The target is a DUF3791 domain-containing protein from Bacteroidales, with the sequence: MDKYQTDTYKKIHFAVMAIEASARKAHLSGKEMHDRLKRQDLIHKRLFRYYEQLHTQSLEWVTDDTIETLHNWEQEEKESKVC

The starting binder is an antibody Fv: VH: QVQLVQSGAEVKKPGSSVKVSCKASGYYSTPSAISWVRQAPGQGLEYLGIIHANKGYINYNEKFKGRVTITADKSTSTAYMELSSLRSEDTAVYYCARAMGFQFFRSWYIDVWGQGTMVTVSS VL: DVVMTQSPLSLPVTLGQPASISCRSSQSLVNEDGDILLYWFQQRPGQSPRRLIYKGSKRSSGVPDRFSGSGSGTDFTLKISRVEAEDVGVYYCMQSIELPLTFGQGTKLEIK

Modelled complex:
Amino acid sequence: MDKYQTDTYKKIHFAVMAIEASARKAHLSGKEMHDRLKRQDLIHKRLFRYYEQLHTQSLEWVTDDTIETLHNWEQEEKESKVC
Amino acid sequence: QVQLVQSGAEVKKPGSSVKVSCKASGYYSTPSAISWVRQAPGQGLEYLGIIHANKGYINYNEKFKGRVTITADKSTSTAYMELSSLRSEDTAVYYCARAMGFQFFRSWYIDVWGQGTMVTVSS
Amino acid sequence: DVVMTQSPLSLPVTLGQPASISCRSSQSLVNEDGDILLYWFQQRPGQSPRRLIYKGSKRSSGVPDRFSGSGSGTDFTLKISRVEAEDVGVYYCMQSIELPLTFGQGTKLEIK
Repeated sequence: MDKYQTDTYKKIHFAVMAIEASARKAHLSGKEMHDRLKRQDLIHKRLFRYYEQLHTQSLEWVTDDTIETLHNWEQEEKESKVC
Repeated sequence: QVQLVQSGAEVKKPGSSVKVSCKASGYYSTPSAISWVRQAPGQGLEYLGIIHANKGYINYNEKFKGRVTITADKSTSTAYMELSSLRSEDTAVYYCARAMGFQFFRSWYIDVWGQGTMVTVSS
Repeated sequence: DVVMTQSPLSLPVTLGQPASISCRSSQSLVNEDGDILLYWFQQRPGQSPRRLIYKGSKRSSGVPDRFSGSGSGTDFTLKISRVEAEDVGVYYCMQSIELPLTFGQGTKLEIK
């Protein structure tokens, strides 16, 4: 298995862990949390793109960042539609 | 809805220190990130520093060269800014403002401001 | 540090007329996500600043639609389509792409 495939699996595993922890903290199902994060493109734009910076942080740190970012981006989308 | 409530006005002598508090409400009861900005009378806005207590991050404006200390108490949802070795030029309204963002991605937001704390430094 | 330059610094305007405030940054305010990290604040006399525009052009909740932000890269504009008496105050641009956060000098809007 080459380095690229191993790195891809690490990023996927990290994202799954972050989504599940975020869902538990937000009292949502894993599917609900995943769907909301996907709608905001947070999985790609945050969890994958910044894997190198994020995977060295505690799961609690990543969870708090994910939930805060989700709320912020959803609020920005809502404000944009009103205008 | 987030509200930031600051401590009251203070009058100080040159060479002393002042500590201004900023209590957040309506947002987890724990401040996530608080920026401090001041405004001298008739002047513009000047950044002092930012603390992101949940992420263990603090940044200070180098202009103040260690005269500013920013702390937070998660249990009371309160951030503090202390300015030491006060000079008359430090007379200003001191604001806290909620910051959101991520130090790795150069993406800081400021949205809600406190009411301001007047600090007057006079002999 | 990113330098923010506003013009004009003083802006007397007749009620009901448009107003335009310019802000220039010493470097691009576009981050890795493509967001424009340029903000506009309004400070009415005797009040704390209030955010009007974030990410270059997005209007904060409760801000009238007569306020609009535009621009790209290093050149940005705040426009008020029809100035009202309640718009009197000082307007600041701010960059948030890097620390320290830096502000323009402020533009004082007054009614003629």

Numbering runs sequentially along each chain rather than by an antibody scheme. Binder residues are marked VH or VL, and all others belong to the target. Every structure and binding outcome here comes from computation, not experiment.

The site is helical and mixes aromatic with charged side chains. In the starting model, CDR-H3 lays VH Phe102, VH Phe104 and VH Phe105 across a patch that includes target Arg46, Tyr50 and Trp61, while VH Met100 rests on Asn72. Salt bridges join VH Lys55 to Asp65, VL Asp33 to Arg49 and VL Lys55 to Glu76. Each variant is compared with the current lead, initially this design.

## Variant 1: VH 102

Arginine in place of VH Phe102 is evaluated for its effect on binding, and the prediction is neutral. The pose shifts, and the residue trades packing on Arg46, Trp61 and Asp65 for a salt bridge to Glu76, along with packing and a backbone hydrogen bond at Trp73. VH Phe105 loses its hold on Arg46 and Tyr50, so gains and losses may cancel. The swap is not kept.

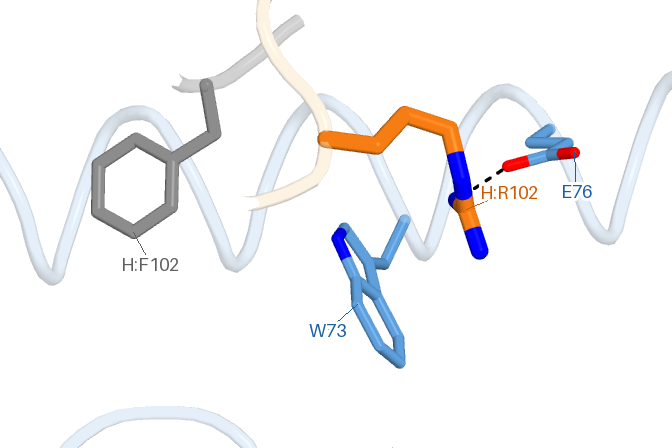
Arginine (orange) in place of VH Phe102 (gray), with target Trp73 and Glu76 (blue) and the old binder laid onto the new pose. Here and below, any dashes link polar atoms that lie close in one sampled model; the description keeps to bonds found in a majority of the models.

## Variant 2: VH 102, VL 32 and 60

With isoleucine in place of VH Phe102, phenylalanine in place of VL Glu32 and asparagine in place of VL Ser60, the binder is predicted to bind worse. The model settles on no reliable pose, so new contacts cannot be read. Losing the CDR-H3 ring or the acid near Arg49 could contribute, but neither is isolated. The current lead stands.

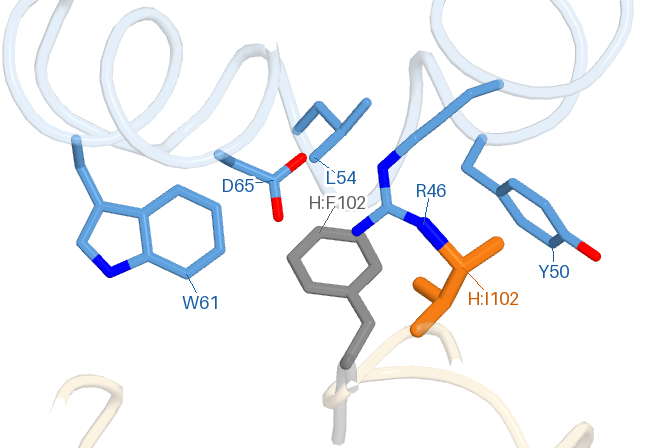
Isoleucine in place of VH Phe102, with target Arg46, Tyr50, Leu54, Trp61 and Asp65.

## Variant 3: VH 28, VL 58

The computed consequence of arginine in place of VH Tyr28 and leucine in place of VL Lys58 is preserved binding. In CDR-H1, the arginine packs and hydrogen bonds with His71, which the tyrosine only brushes. The CDR-L2 position stays peripheral, grazing Ser80 and Val82 instead of Glu76. Neither swap is retained.

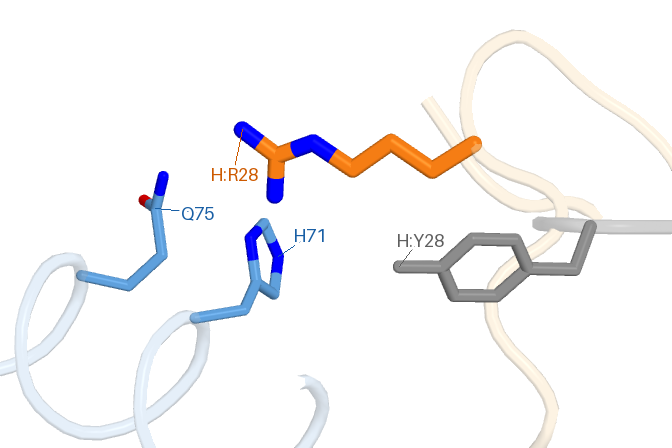
Arginine in place of VH Tyr28 near target His71 and Gln75, with the old binder overlaid on the new pose.

## Variant 4: VH 104 and 105

Leucine in place of VH Phe104 and glycine in place of VH Phe105 make the binder bind no differently in the model. Leucine keeps Gln53 but gives up Gln57 and Trp61, and glycine loses most of the ring's contact with Arg46 and Tyr50. VH Phe102 now reaches Tyr50, which may compensate. The current lead is unchanged.

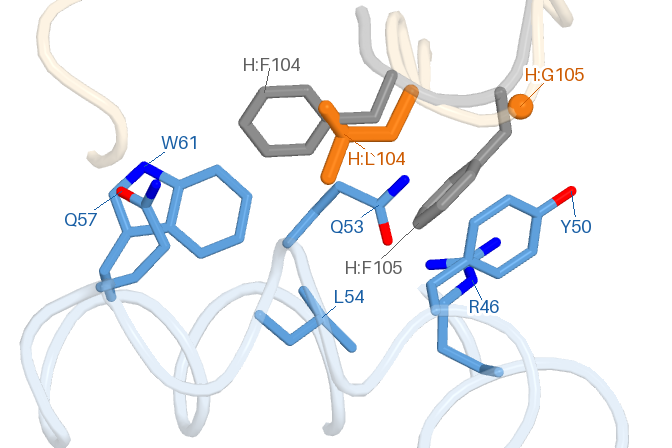
Leucine and glycine in place of VH Phe104 and VH Phe105, with target Arg46, Tyr50, Gln53, Gln57 and Trp61.

## Variant 5: VH 28 and 103

For asparagine in place of VH Tyr28 and leucine in place of VH Gln103, the computed call is neutral. The tyrosine's faint contact with His71 disappears, and VH 103 has no stable partner before or after, which probably explains the tolerance. A new backbone hydrogen bond between VL Glu32 and Arg49 brings no evident benefit, and both swaps are dropped.

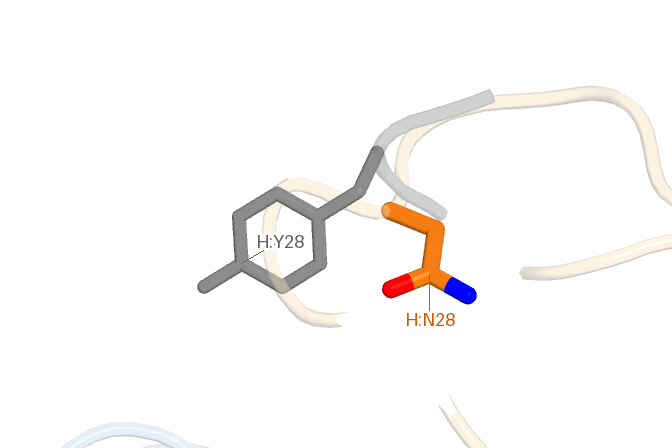
Asparagine in place of VH Tyr28, with the old binder overlaid on the new pose and no target residue near enough to draw.

## Variant 6: VH 102

With tyrosine in place of VH Phe102, the binder is expected to bind about the same. The ring leaves Arg46, Trp61 and Asp65 for Trp73, while VH Phe104 picks up Leu54. One aromatic resting place appears about as good as the other, and phenylalanine stays.

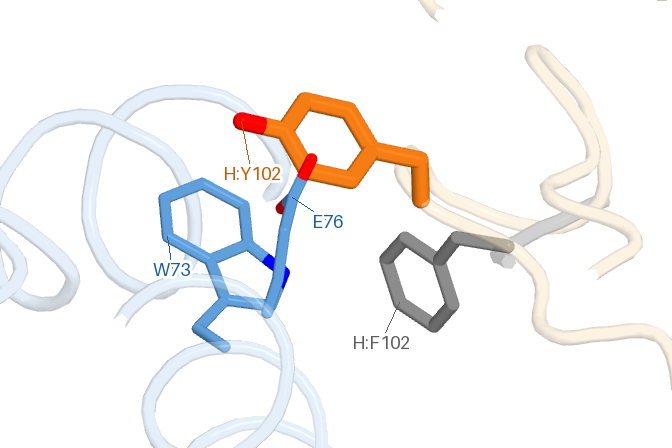
Tyrosine in place of VH Phe102 near target Trp73 and Glu76, with the old binder overlaid on the new pose.

## Variant 7: VH 101

The predicted consequence of glutamate in place of VH Gly101 is greatly strengthened binding. Where glycine has no lasting contact, this CDR-H3 position now forms a salt bridge with Arg46 and a backbone hydrogen bond with Asn72. The pose shifts: VH Phe102 lies against Asn72, Trp73 and Glu76, VH His52 meets Glu68, and VH Phe104 takes over Arg46 and Tyr50 from VH Phe105.

Variant 1 shows a similar rearrangement without a gain, which suggests that the glutamate's own bonds matter most. They apparently outweigh repulsion from nearby Asp65 and Glu68. This variant becomes the current lead.

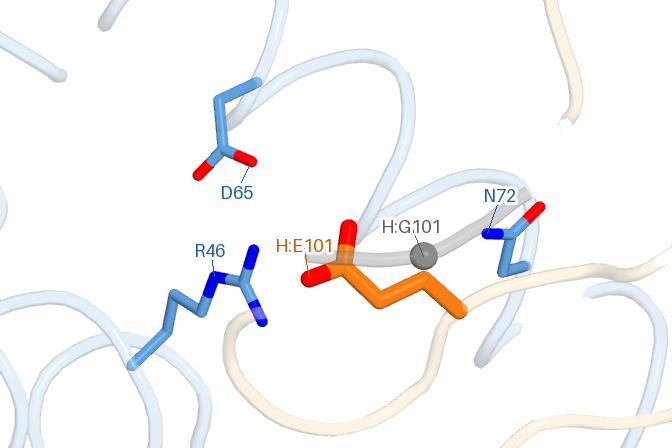
Glutamate in place of VH Gly101, with target Arg46, Asp65 and Asn72.

## Variant 8: VH 31 and 104

Serine in place of VH Pro31 and histidine in place of VH Phe104 make the binder bind worse in the model. Phenylalanine spans Arg46, Tyr50, Gln53, Leu54 and Trp61, whereas histidine holds only Tyr50, albeit with a hydrogen bond. A polar ring may suit this largely hydrophobic patch poorly. VH 31 skims Glu68 either way, though removing proline could also loosen CDR-H1. Neither swap is kept.

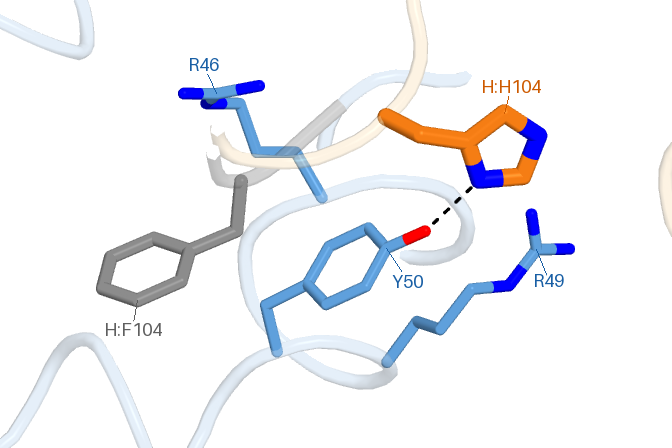
Histidine in place of VH Phe104 near target Arg46, Arg49 and Tyr50, with the old binder overlaid on the new pose.

## Variant 9: VH 102

Tyrosine in place of VH Phe102 is evaluated again, now beside VH Glu101, and the prediction is neutral. It keeps the packing on Trp73 and Glu76 and the backbone bond to Trp73, and adds a hydrogen bond to Glu76. That gain may be offset by lost packing on Asn72 and a lost salt bridge between VH Lys55 and Glu68. The current lead stands.

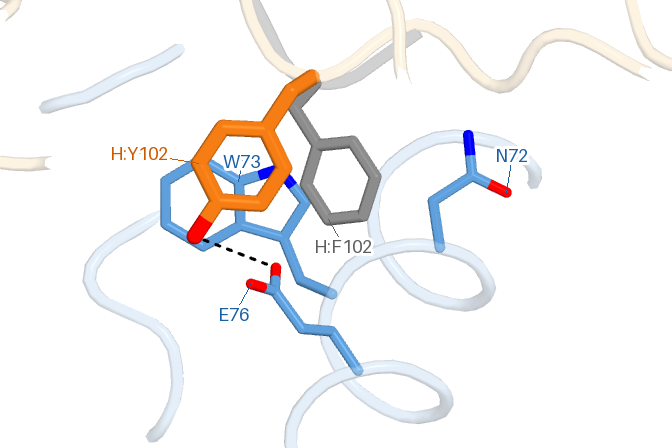
Tyrosine in place of VH Phe102, with target Asn72, Trp73 and Glu76.

## Variant 10: VH 102, VL 33

With lysine in place of VH Phe102 and glutamine in place of VL Asp33, the binder is predicted to bind far worse. Lysine stays on Trp73 and pairs with Glu76 but leaves Asn72. In CDR-L1, glutamine gives up the Arg49 salt bridge and Lys45 packing, and touches Trp73 instead. Since variant 1 tolerates a cation at VH 102, the lost acid is a plausible cause, although that comparison involves an earlier design and neither swap is tested alone. Both are discarded.

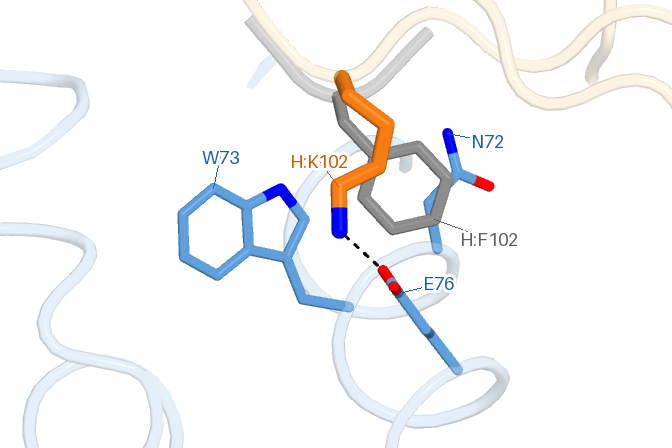
Lysine in place of VH Phe102, with target Asn72, Trp73 and Glu76.

## Variant 11: VH 100, 102 and 104

The computed consequence of tyrosine in place of VH Met100, asparagine in place of VH Phe102 and serine in place of VH Phe104 is greatly weakened binding. In a shifted pose, tyrosine keeps Asn72 and hydrogen bonds to Glu76, while asparagine holds Trp73 but not Asn72 or Glu76. Serine offers just a backbone bond to Arg46 where the ring covered a broad patch. The new polar bonds seem unable to replace the lost hydrophobic packing, and the set is rejected.

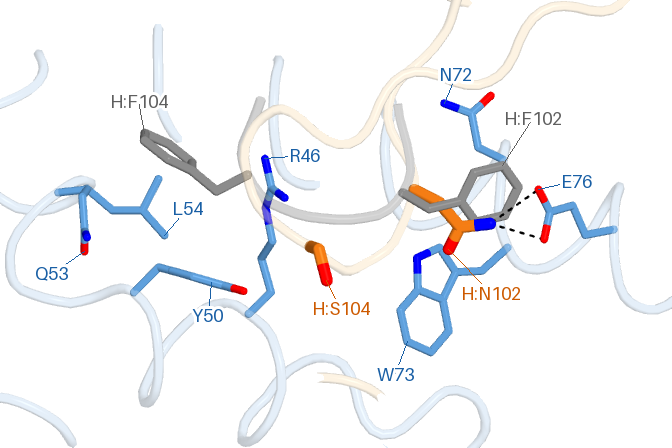
Asparagine and serine in place of VH Phe102 and VH Phe104, with target Arg46, Tyr50, Leu54, Asn72, Trp73 and Glu76.

## Variant 12: VH 102, VL 54 and 60

Tryptophan in place of VH Phe102, arginine in place of VL Tyr54 and isoleucine in place of VL Ser60 leave predicted binding about the same. The larger ring still lies on Trp73 and Glu76. The framework arginine exchanges packing on Glu79 for a salt bridge to Glu76, and isoleucine remains at the rim. New backbone bonds from CDR-L2 to Lys81 and Cys83 may be balanced by hydrogen bonds lost at Glu79 and Tyr50. None of the swaps is carried forward.

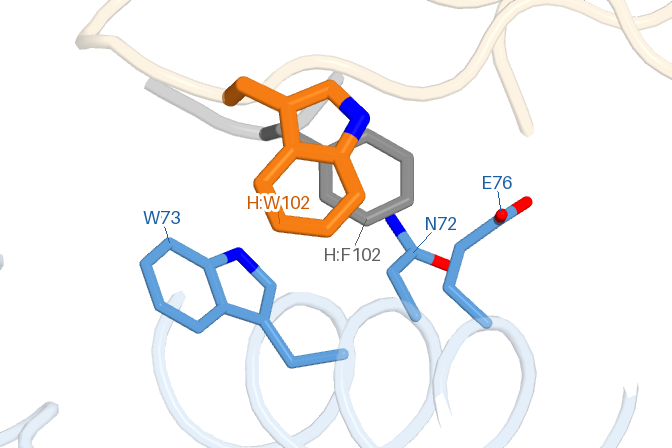
Tryptophan in place of VH Phe102, with target Asn72, Trp73 and Glu76.

## Variant 13: VH 32 and 104, VL 60

For glycine in place of VH Ser32, leucine in place of VH Phe104 and lysine in place of VL Ser60, the computed call is favorable. Leucine keeps Arg46, Tyr50 and Leu54, so an aliphatic side chain appears sufficient there. Glycine only grazes Glu68, and lysine sits loosely by Glu79 and Ser80, where its charge may help.

The pose shifts, bringing VH Tyr109 onto Glu76 and moving VH Glu101 away from the like-charged Glu68, at the cost of its bond to Asn72. No single swap can be credited, and all three enter the current lead.

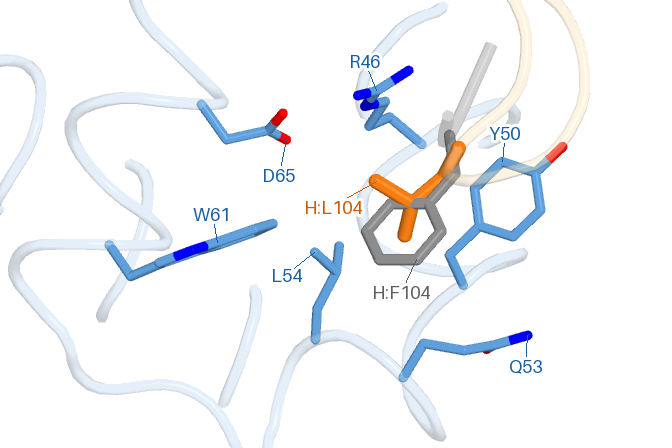
Leucine in place of VH Phe104, with target Arg46, Tyr50, Gln53, Leu54 and Trp61.

## Variant 14: VH 29 and 109

With arginine in place of VH Ser29 and serine in place of VH Tyr109, the binder is expected to bind better. The old CDR-H1 serine hardly reaches Ile67, whereas the long arginine lies against Ile67 and Lys25, despite sharing the latter's charge. In CDR-H3, serine surrenders the tyrosine's packing and hydrogen bond at Glu76. However, VH Glu101 regains its backbone bond to Asn72, and VH Asp111 no longer sits close to the acidic Glu76. Added packing, a better seated CDR-H3 or both could account for the gain. Both swaps join the current lead.

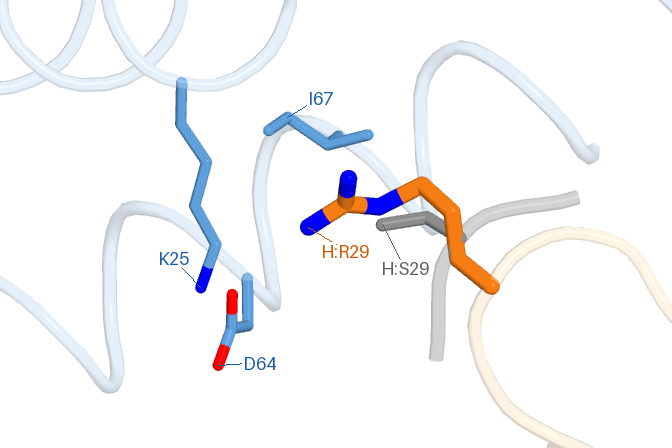
Arginine in place of VH Ser29, with target Lys25, Asp64 and Ile67.

## Variant 15: VH 28

The modelled consequence of asparagine in place of VH Tyr28 is preserved binding. The tyrosine now rests on Ile67 and His71, and asparagine keeps neither contact. Together with variants 3 and 5, this suggests that the position contributes little even when it touches the target. Tyrosine is retained.

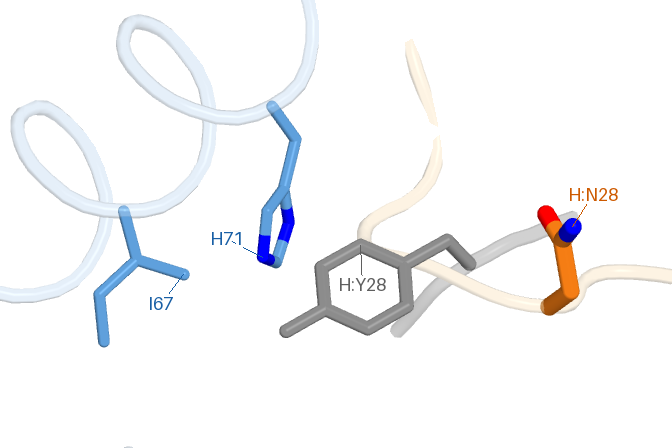
Asparagine in place of VH Tyr28, with target Ile67 and His71.

## Variant 16: VH 103, 104 and 109

Glutamate in place of VH Gln103, phenylalanine in place of VH Leu104 and threonine in place of VH Ser109 make predicted binding worse. Glutamate adds a backbone bond to Arg46, phenylalanine extends the packing to Trp61, and threonine, like serine, scarcely meets Glu76. These local contacts do not explain the decline. It may instead reflect losses elsewhere, as VL Lys55 gives up its salt bridge with Glu76 and VL Glu32 its packing on Arg49. The swaps are dropped.

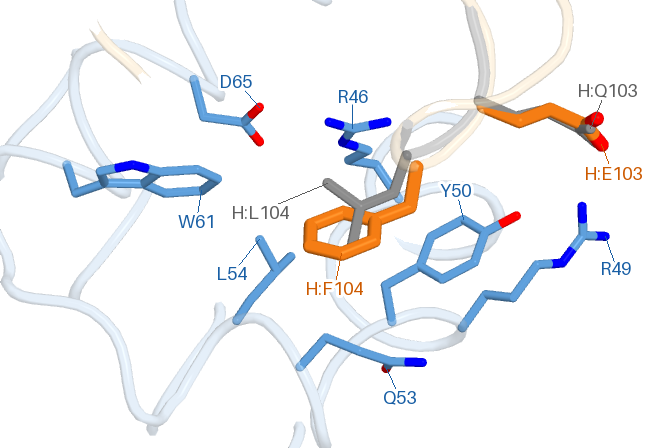
Phenylalanine and glutamate in place of VH Leu104 and VH Gln103, with target Arg46, Arg49, Tyr50, Leu54 and Trp61.

## Variant 17: VH 29, VL 59

Methionine in place of VH Arg29 and phenylalanine in place of VL Arg59 are evaluated together, and the prediction is unfavorable. Methionine keeps Lys25 and Ile67 without the charge repulsion. In CDR-L2, phenylalanine replaces a glancing contact at Glu79 with packing on Lys81 and Cys83 and a backbone bond to Lys81. The contacts offer no clear reason for the loss, though removing positive charges near an acid-rich helix may play a part. Neither swap is kept.

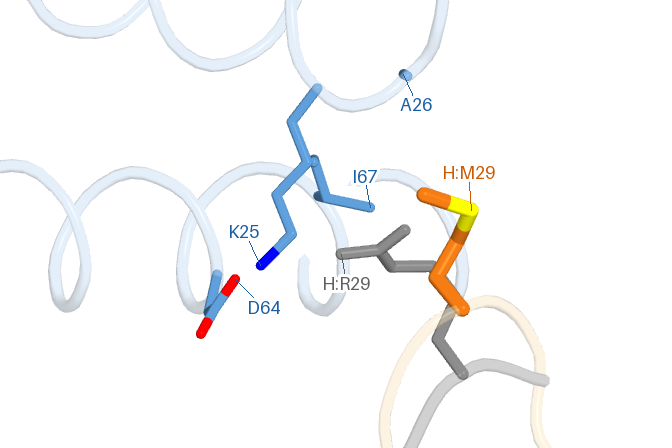
Methionine in place of VH Arg29, with target Lys25, Ala26, Asp64 and Ile67.

## The final design

Variant 14 is the best overall, with a confidently modelled interface and far better predicted binding than the start. It carries VH Arg29, VH Gly32, VH Glu101, VH Leu104, VH Ser109 and VL Lys60.

Its sequence is: VH: QVQLVQSGAEVKKPGSSVKVSCKASGYYRTPGAISWVRQAPGQGLEYLGIIHANKGYINYNEKFKGRVTITADKSTSTAYMELSSLRSEDTAVYYCARAMEFQLFRSWSIDVWGQGTMVTVSS VL: DVVMTQSPLSLPVTLGQPASISCRSSQSLVNEDGDILLYWFQQRPGQSPRRLIYKGSKRKSGVPDRFSGSGSGTDFTLKISRVEAEDVGVYYCMQSIELPLTFGQGTKLEIK

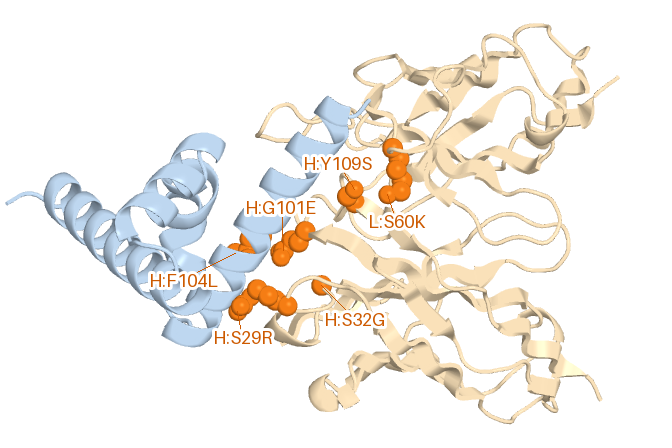
The final complex, with the target in pale blue, the binder in pale orange and side chains that differ from the start as orange spheres.

## What the target wants from a binder

The predictions most clearly favor glutamate at VH 101, paired with target Arg46, the only swap to give a large gain on its own. Beside it, they favor a hydrophobic residue at VH 104 against Tyr50 and Leu54, with leucine in the best design. VH 102 packs against Trp73 and is more permissive: phenylalanine and tyrosine fare alike, and tryptophan and arginine are tolerated in the settings tried.

Around this core, the favored design matches charges, with VL Glu32 and VL Asp33 at Arg49, VH Lys55 at Asp65 and VL Lys55 at Glu76. Arginine at VH 29 and serine at VH 109 are favored as a pair, while VH 28 appears free to vary.

The predictions argue against polar replacements at VH 104, neutralizing the CDR-L1 acids and stripping the peripheral arginines, although each warning rests on combined swaps. They also give little reason to chase extra contacts at the target's C-terminal tail, which appear without any improvement in predicted binding.